# Mutations in a minibinder against a PD(D/E)XK endonuclease domain-containing protein

The starting design was an 82-residue minibinder that laid two helices against its target, a PD(D/E)XK endonuclease domain-containing protein. All structures and binding outcomes described here were computed rather than measured.

Target sequence: MAHLKETIGKYSELIARAALMASGWQAVSKAETEESFDISARDPGTGEWKTFQVKTIRDRREDRGYLTVEGRKGDGQPYTTDDVDFFIGVLIGEGDFPRVWMFDNRGITDYWGPSDREGKRWVEMDLNFMREDFAENNEAEAV

Starting binder sequence: EEEEEEEEEEEEQEEQIIEFVKEFKDVLKLFIKQIKDNPSKERKKLFEKFIEVLKAFLFALPKFSKDKSVQKEIKKALEEIQ

Here is the predicted structure of the unmutated complex.
Amino acid sequence: MAHLKETIGKYSELIARAALMASGWQAVSKAETEESFDISARDPGTGEWKTFQVKTIRDRREDRGYLTVEGRKGDGQPYTTDDVDFFIGVLIGEGDFPRVWMFDNRGITDYWGPSDREGKRWVEMDLNFMREDFAENNEAEAV
Amino acid sequence: EEEEEEEEEEEEQEEQIIEFVKEFKDVLKLFIKQIKDNPSKERKKLFEKFIEVLKAFLFALPKFSKDKSVQKEIKKALEEIQ
Repeated sequence: MAHLKETIGKYSELIARAALMASGWQAVSKAETEESFDISARDPGTGEWKTFQVKTIRDRREDRGYLTVEGRKGDGQPYTTDDVDFFIGVLIGEGDFPRVWMFDNRGITDYWGPSDREGKRWVEMDLNFMREDFAENNEAEAV
Repeated sequence: EEEEEEEEEEEEQEEQIIEFVKEFKDVLKLFIKQIKDNPSKERKKLFEKFIEVLKAFLFALPKFSKDKSVQKEIKKALEEIQ
């Protein structure tokens, strides 16, 4: 069980990093194991570096009507806003392609989404890889 | 000046993509090996789904960069995995 949980976590982290790349984030890299976050990347619009913690989503849609993410560290305390900027929630479905959302770390322990109101807080990341026009166009003008 | 900073940032991004491709390849190989080493029917089915999804992402990675080194590394990883 612990071995399987680690495997699921490793899978979720790769999916999250791929989703960030597909969304245009730059220099997406895995954090060192001692860091309070899993991923660092640079916002292509602002140039600011941001940090991300990956969480596997609990699917409570059938019994409660929403998806949940626990925002707790190993000691039970919430991630502070100094610990990490964003969460990336990865939903691993039965046979379905995974779905991924990004949302702010607000320093709380439980996040519920996406509802009509909660969906405005969770931004689903588009995995259709609509980045074809992102990186190419400026390299040609430098020649 | 600004031109030098942009070139350094582009080179760093390309290097990070190449490292990511190598990690994708390594994790895919690990999952494939776990299917072979673990006869559990439930685990085989789960890992096969993970492999399918990761391969789809690896096939899509060329859309992130037109850099020849990135493209070549992705192609190499796909060949090593099958």

On binder helix 1, Phe20, Phe24 and Phe31 lay along the target helix bearing Tyr11, Leu14 and Met21, while binder Glu23 formed salt bridges with target Arg17 and Lys30. Helix 2 met the same target helix and extended the interface to target Phe97, Pro98 and Phe129.

## Lysine in place of Glu9, alanine in place of Phe24

Computationally, this variant bound more favorably than the start, and it became the working design. Alanine gave up most of the ring's contact with target Leu14, while binder Gln16 gained hydrogen bonds to the target backbone. Position 9 had no stable contact before or after. Removing bulk may have let helix 1 settle, although neither mutation was tested alone.

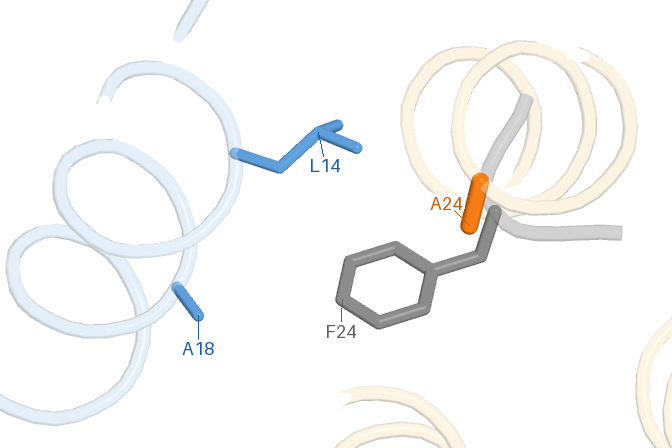
Alanine (orange) in place of binder Phe24 (gray), with target Leu14 and Ala18 (blue). Only one of the repeated predictions is pictured each time, with dashes for its possible hydrogen bonds; the text follows the consensus of the predictions, so the two can differ.

## Arginine in place of Gln16, proline in place of Phe50

Relative to the working design, this pair was predicted to favor complex formation and was carried forward. Arginine lay along target Ala27 to Ser29 without glutamine's backbone hydrogen bonds, though binder Gln13 gained one. Proline, which usually strains a helix, kept target Tyr11 but lost Ile8 and Ile92. These contacts did not readily explain the gain.

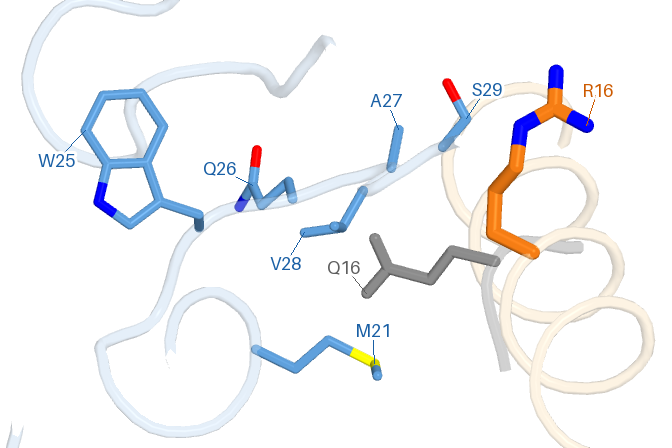
Arginine in place of binder Gln16, with target Ala27, Val28 and Ser29.

## Aspartate in place of Glu12, glutamate in place of Lys45, phenylalanine in place of Leu54, methionine in place of Phe59

Predicted affinity fell far below that of the working design. Salt bridges to target Arg42 and Glu94 disappeared, and methionine lost nearly all the ring's packing against target Asp133, Phe134 and Asn137. These losses presumably outweighed binder Phe54 reaching target Ile15.

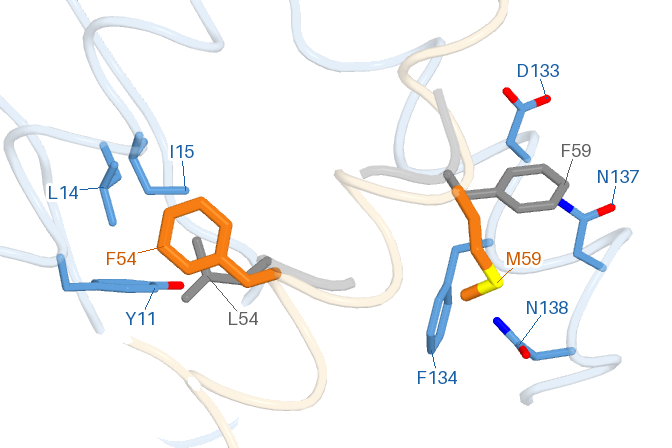
Phenylalanine and methionine in place of binder Leu54 and Phe59, with target Tyr11, Ile15 and Phe134.

## Aspartate in place of Glu52, tryptophan in place of Phe57

Modelled binding was reduced. Aspartate touched target Phe134, but tryptophan, on helix 2, exchanged target Ile15, Phe97 and Leu127 for Met21 and Phe129. The larger ring may have fitted that hydrophobic pocket poorly.

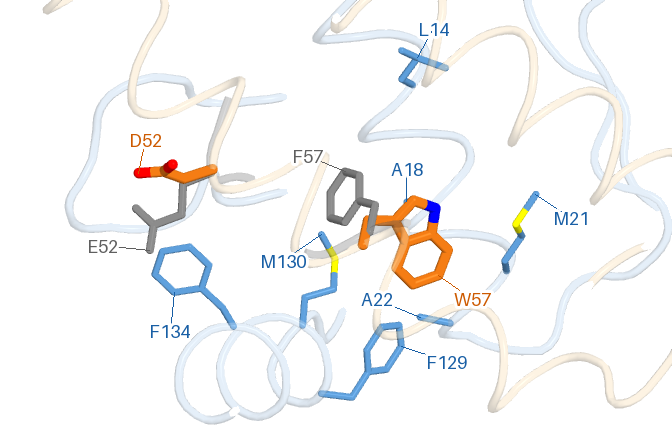
Aspartate and tryptophan in place of binder Glu52 and Phe57, with target Met21, Phe129 and Phe134.

## Lysine in place of Glu23, arginine in place of Glu52

Computationally, this variant bound far less favorably than the working design. Lysine rested on target Leu14 without the salt bridge to Arg17, and the new arginine found no partner. A positive charge near target Arg17 and Lys30 was probably unwelcome.

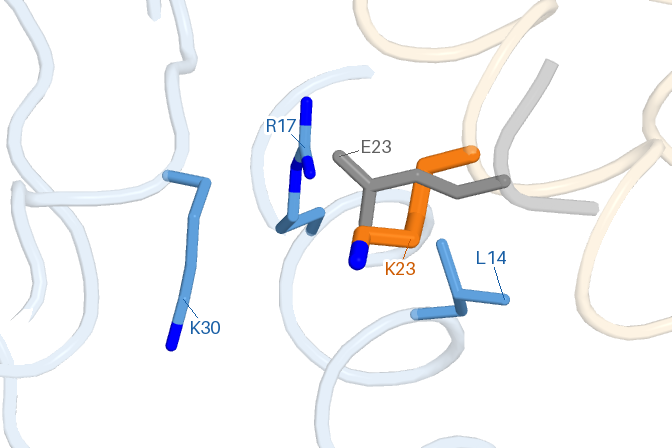
Lysine in place of binder Glu23, with target Leu14, Arg17 and Lys30.

## Phenylalanine in place of Arg16, valine in place of Phe64

These mutations were predicted to disfavor complex formation. Phenylalanine touched the same residues as arginine had, whereas valine kept target Phe129 but lost Met21, Ala22 and Met130, suggesting it was too short to cover that nonpolar patch.

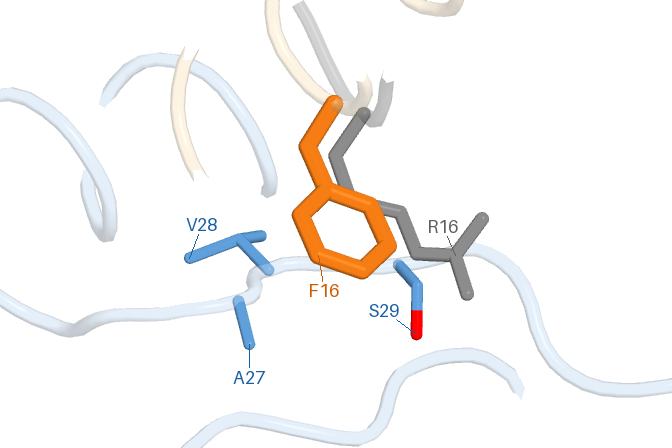
Phenylalanine in place of binder Arg16, with target Ala27, Val28 and Ser29.

## Proline in place of Lys9, tryptophan in place of Arg16, arginine in place of Gln34, methionine in place of Lys49

Computed affinity fell. Tryptophan added target Met21, methionine added target Phe97, and position 34 moved from target Leu4 to His3. Proline lost the contact with target Arg42 and may have distorted helix 1, where binder Gln13 also lost its hydrogen bond.

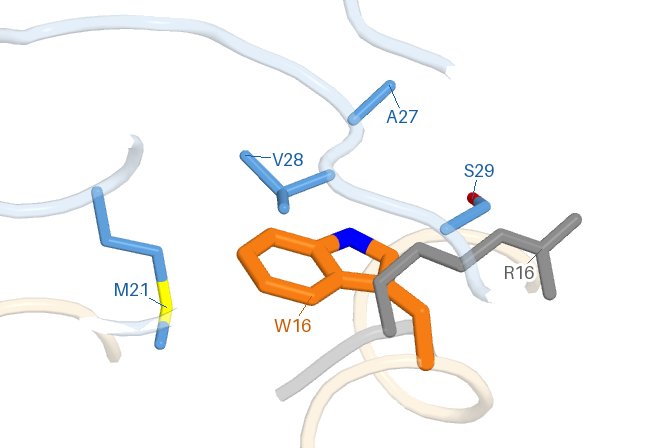
Tryptophan in place of binder Arg16, with target Met21, Ala27 and Val28.

## Phenylalanine in place of Gln13, tyrosine in place of Pro50

Predicted binding was greatly reduced. Tyrosine regained target Ile92, but the hydrogen bond to the backbone of target Ala27 vanished, since a phenyl ring cannot replace glutamine's amide. Either mutation could have been responsible.

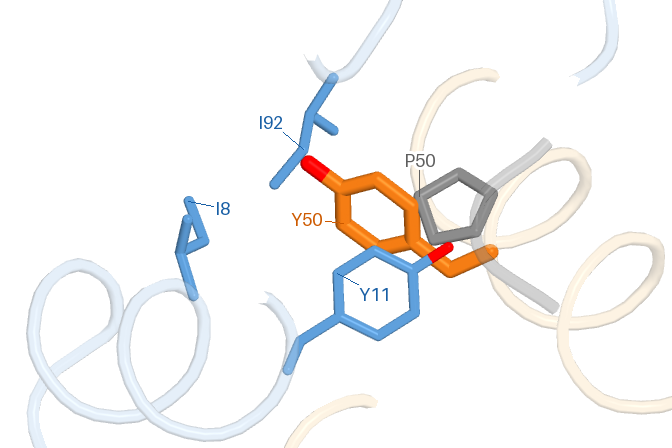
Tyrosine in place of binder Pro50, with target Ile8, Tyr11 and Ile92.

## Leucine in place of Glu23, glycine in place of Phe59

Computationally, this variant bound less favorably than the working design. Leucine could not pair with target Arg17, although binder Glu19 took over that salt bridge. Glycine, lacking a side chain, abandoned target Asp133, Phe134 and Asn137 and may also have loosened helix 2.

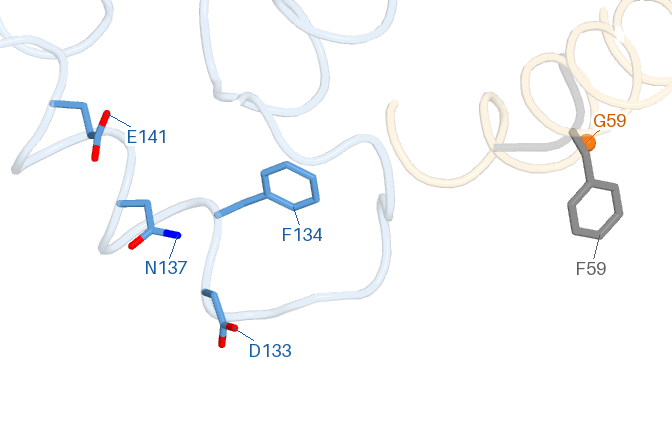
Glycine in place of binder Phe59, with target Asp133, Phe134 and Asn137.

## Tryptophan in place of Arg16, phenylalanine in place of Ala24, isoleucine in place of Phe31, tyrosine in place of Val53

This combination was predicted to strongly disfavor complex formation. Isoleucine kept the old contacts, while tryptophan reached target Met21, phenylalanine Leu14, and tyrosine Ile15 and Leu127. The binder shifted and lost its contacts with target Arg42, perhaps displaced by the three enlarged side chains.

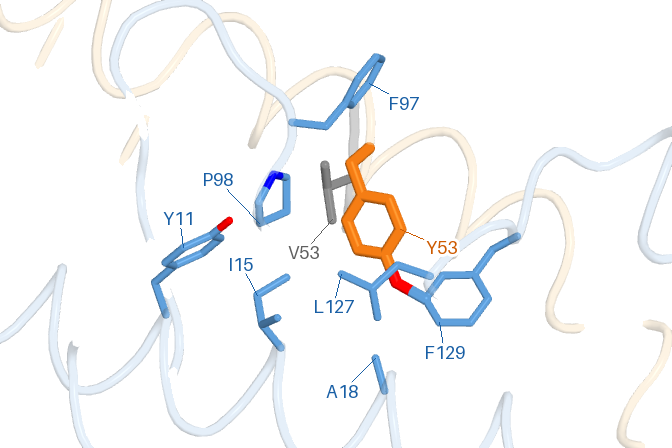
Tyrosine in place of binder Val53, with target Ile15, Phe97 and Leu127.

## Aspartate in place of Glu52, arginine in place of Leu61

Predicted affinity fell steeply. Neither new residue held a contact, and the binder moved on the target. Leucine had rested against target Met21, a nonpolar site probably ill suited to arginine's charge.

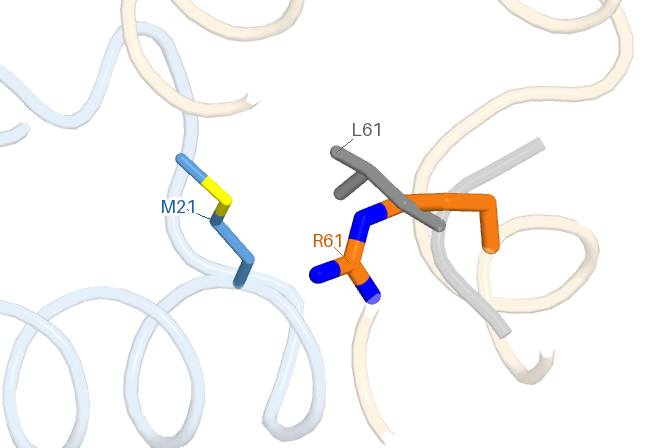
Arginine in place of binder Leu61, with target Met21.

## Isoleucine in place of Pro50, tyrosine in place of Lys63

Modelled binding was sharply reduced. Isoleucine touched target Tyr11 as proline had, but the uncharged tyrosine forfeited the salt bridge to target Asp133. Binder Lys49 also left target Gly95 and Asp96, hinting that proline had helped position it.

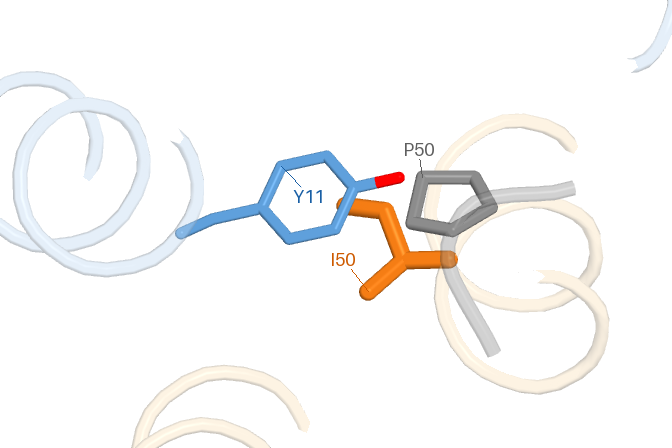
Isoleucine in place of binder Pro50, with target Tyr11.

## Histidine in place of Glu1, alanine in place of Arg16

Computationally, this variant bound more favorably than the working design and replaced it. Position 1 still made no stable contact, and alanine retained only target Ala27. No new contact explained the gain, though a small, helix-favoring residue may have sat more easily against this target loop.

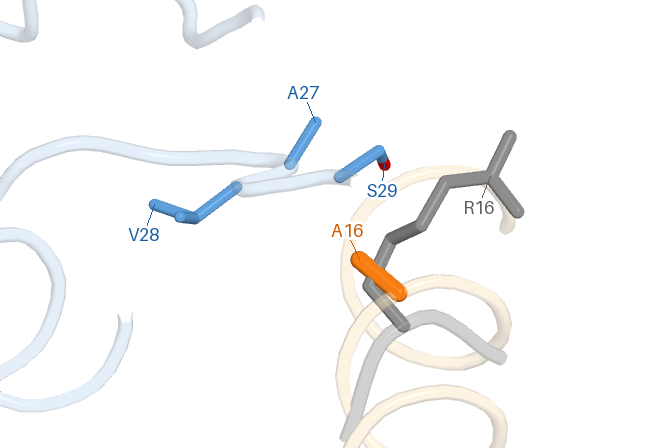
Alanine in place of binder Arg16, with target Ala27, Val28 and Ser29.

## Tryptophan in place of Phe20, arginine in place of Ala60

This pair was predicted to disfavor complex formation, even though tryptophan hydrogen-bonded to the backbone of target Leu14 and arginine paired with target Asp133. The added bulk may have unsettled helix 1, which lost contacts with target Ala27 and Arg42 and brought binder Glu23 near the like-charged target Glu13.

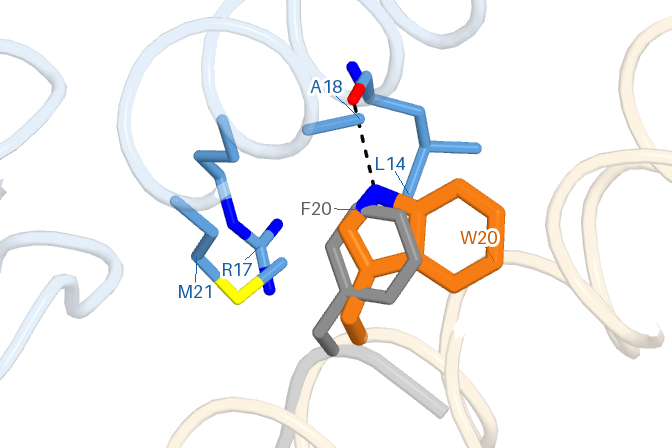
Tryptophan in place of binder Phe20, with target Leu14, Arg17 and Met21.

## Asparagine in place of Lys49, isoleucine in place of Phe57

Predicted affinity stayed about level, and the working design was retained. Asparagine replaced lysine's loop packing with a hydrogen bond to the backbone of target Asp96. Isoleucine kept target Ala18 and Met130 and added Phe97, suggesting that the pocket did not require a ring.

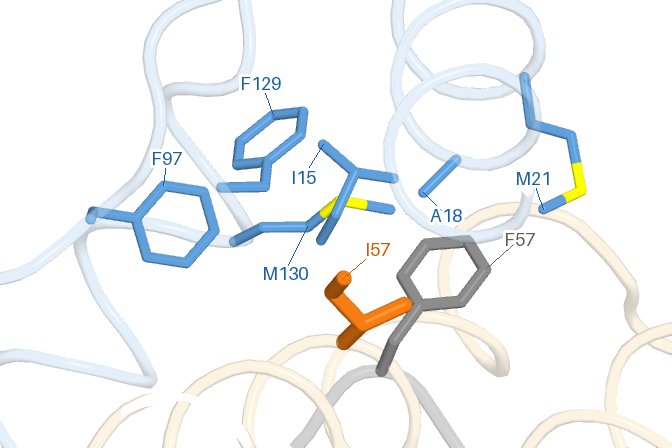
Isoleucine in place of binder Phe57, with target Ala18, Phe97 and Met130.

## Asparagine in place of Gln13, glutamate in place of Leu30, arginine in place of Glu48, methionine in place of Ala56

Modelled binding improved, and all four mutations were carried forward. Asparagine preserved the hydrogen bond to target Ala27, and arginine made no lasting contact. Two idle positions joined the interface: glutamate met target His3 and Thr7, and the long, flexible methionine reached target Phe97, Arg131 and Phe134. This packing plausibly helped, but no mutation was isolated.

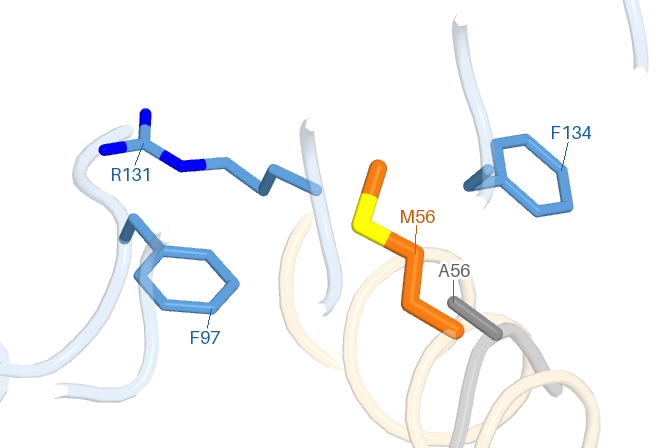
Methionine in place of binder Ala56, with target Phe97, Arg131 and Phe134.

## Valine in place of Ala16, tyrosine in place of Glu23

Computationally, this variant bound less favorably than the working design. Valine added target Ser29 and tyrosine lay against target Lys10 and Leu14, but glutamate's salt bridges to target Arg17 and Lys30 were gone. Binder Glu19 picked up the first of these, apparently without making up the loss.

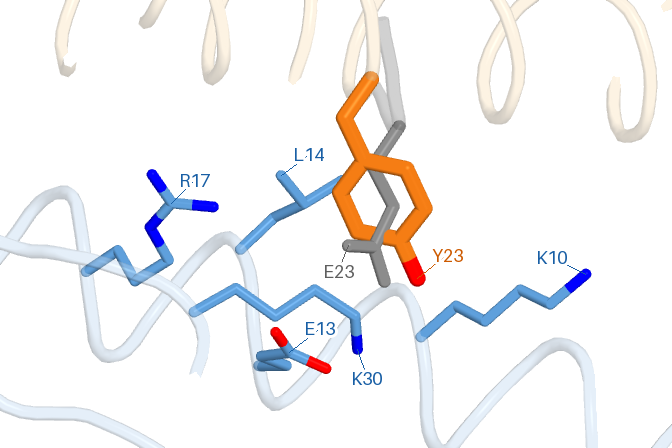
Tyrosine in place of binder Glu23, with target Lys10, Leu14, Arg17 and Lys30.

## Glutamine in place of Ala16, leucine in place of Ile17, Gln34 and Phe47

These mutations were predicted to disfavor complex formation. All four positions kept their partners, and binder Leu34 added target Thr7. Elsewhere, polar links to target Arg42 and Lys30 gave way to others with Thr7 and Lys10, leaving the cause unclear.

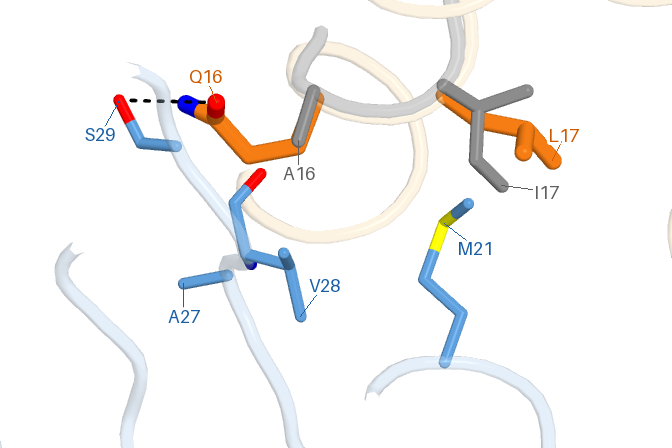
Glutamine and leucine in place of binder Ala16 and Ile17, with target Met21, Ala27 and Val28.

## What the predictions favored

The best design was the variant that introduced Asn13, Glu30, Arg48 and Met56, having inherited His1, Lys9, Ala16, Ala24 and Pro50. Its predicted binding was far better than that of the start, and its interface was modelled with confidence.

Final binder sequence: HEEEEEEEKEEENEEAIIEFVKEAKDVLKEFIKQIKDNPSKERKKLFRKPIEVLKMFLFALPKFSKDKSVQKEIKKALEEIQ

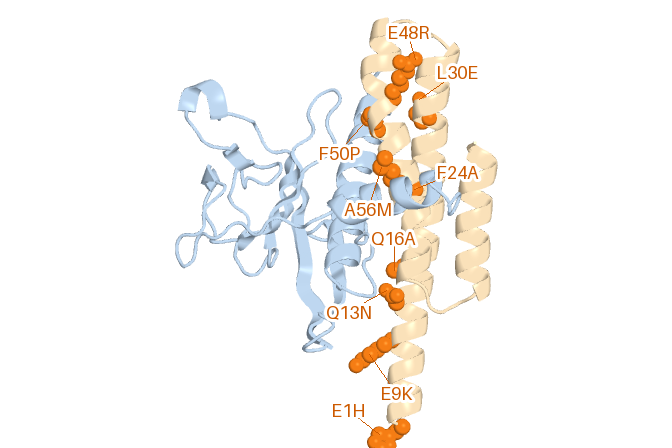
The final complex, with the target pale blue, the binder pale orange and side chains differing from the start as orange spheres.

The predictions favored a hydrophobic center, with binder Phe20, Phe31, Leu54 and Leu61 along the target helix from Thr7 to Met21. Binder Val53, Met56, Phe57, Phe59 and Phe64 extended it across target Phe97, Phe129, Met130 and Phe134, and isoleucine appeared tolerable at position 57.

Around this center, they favored complementary polar groups on the binder: Glu12 facing target Arg42, Glu23 facing target Arg17 and Lys30, Lys63 facing target Asp133, and an amide at position 13 for the backbone of target Ala27. Compact residues were preferred at binder positions 16, 24 and 50.

Because mutations came in groups, these preferences remained inferences. The predictions argued against removing the binder's charges at 23 or 63, shrinking Phe59 or Phe64, placing a charge at 61, or adding larger rings at 16, 20, 53 or 57, even where they made new contacts.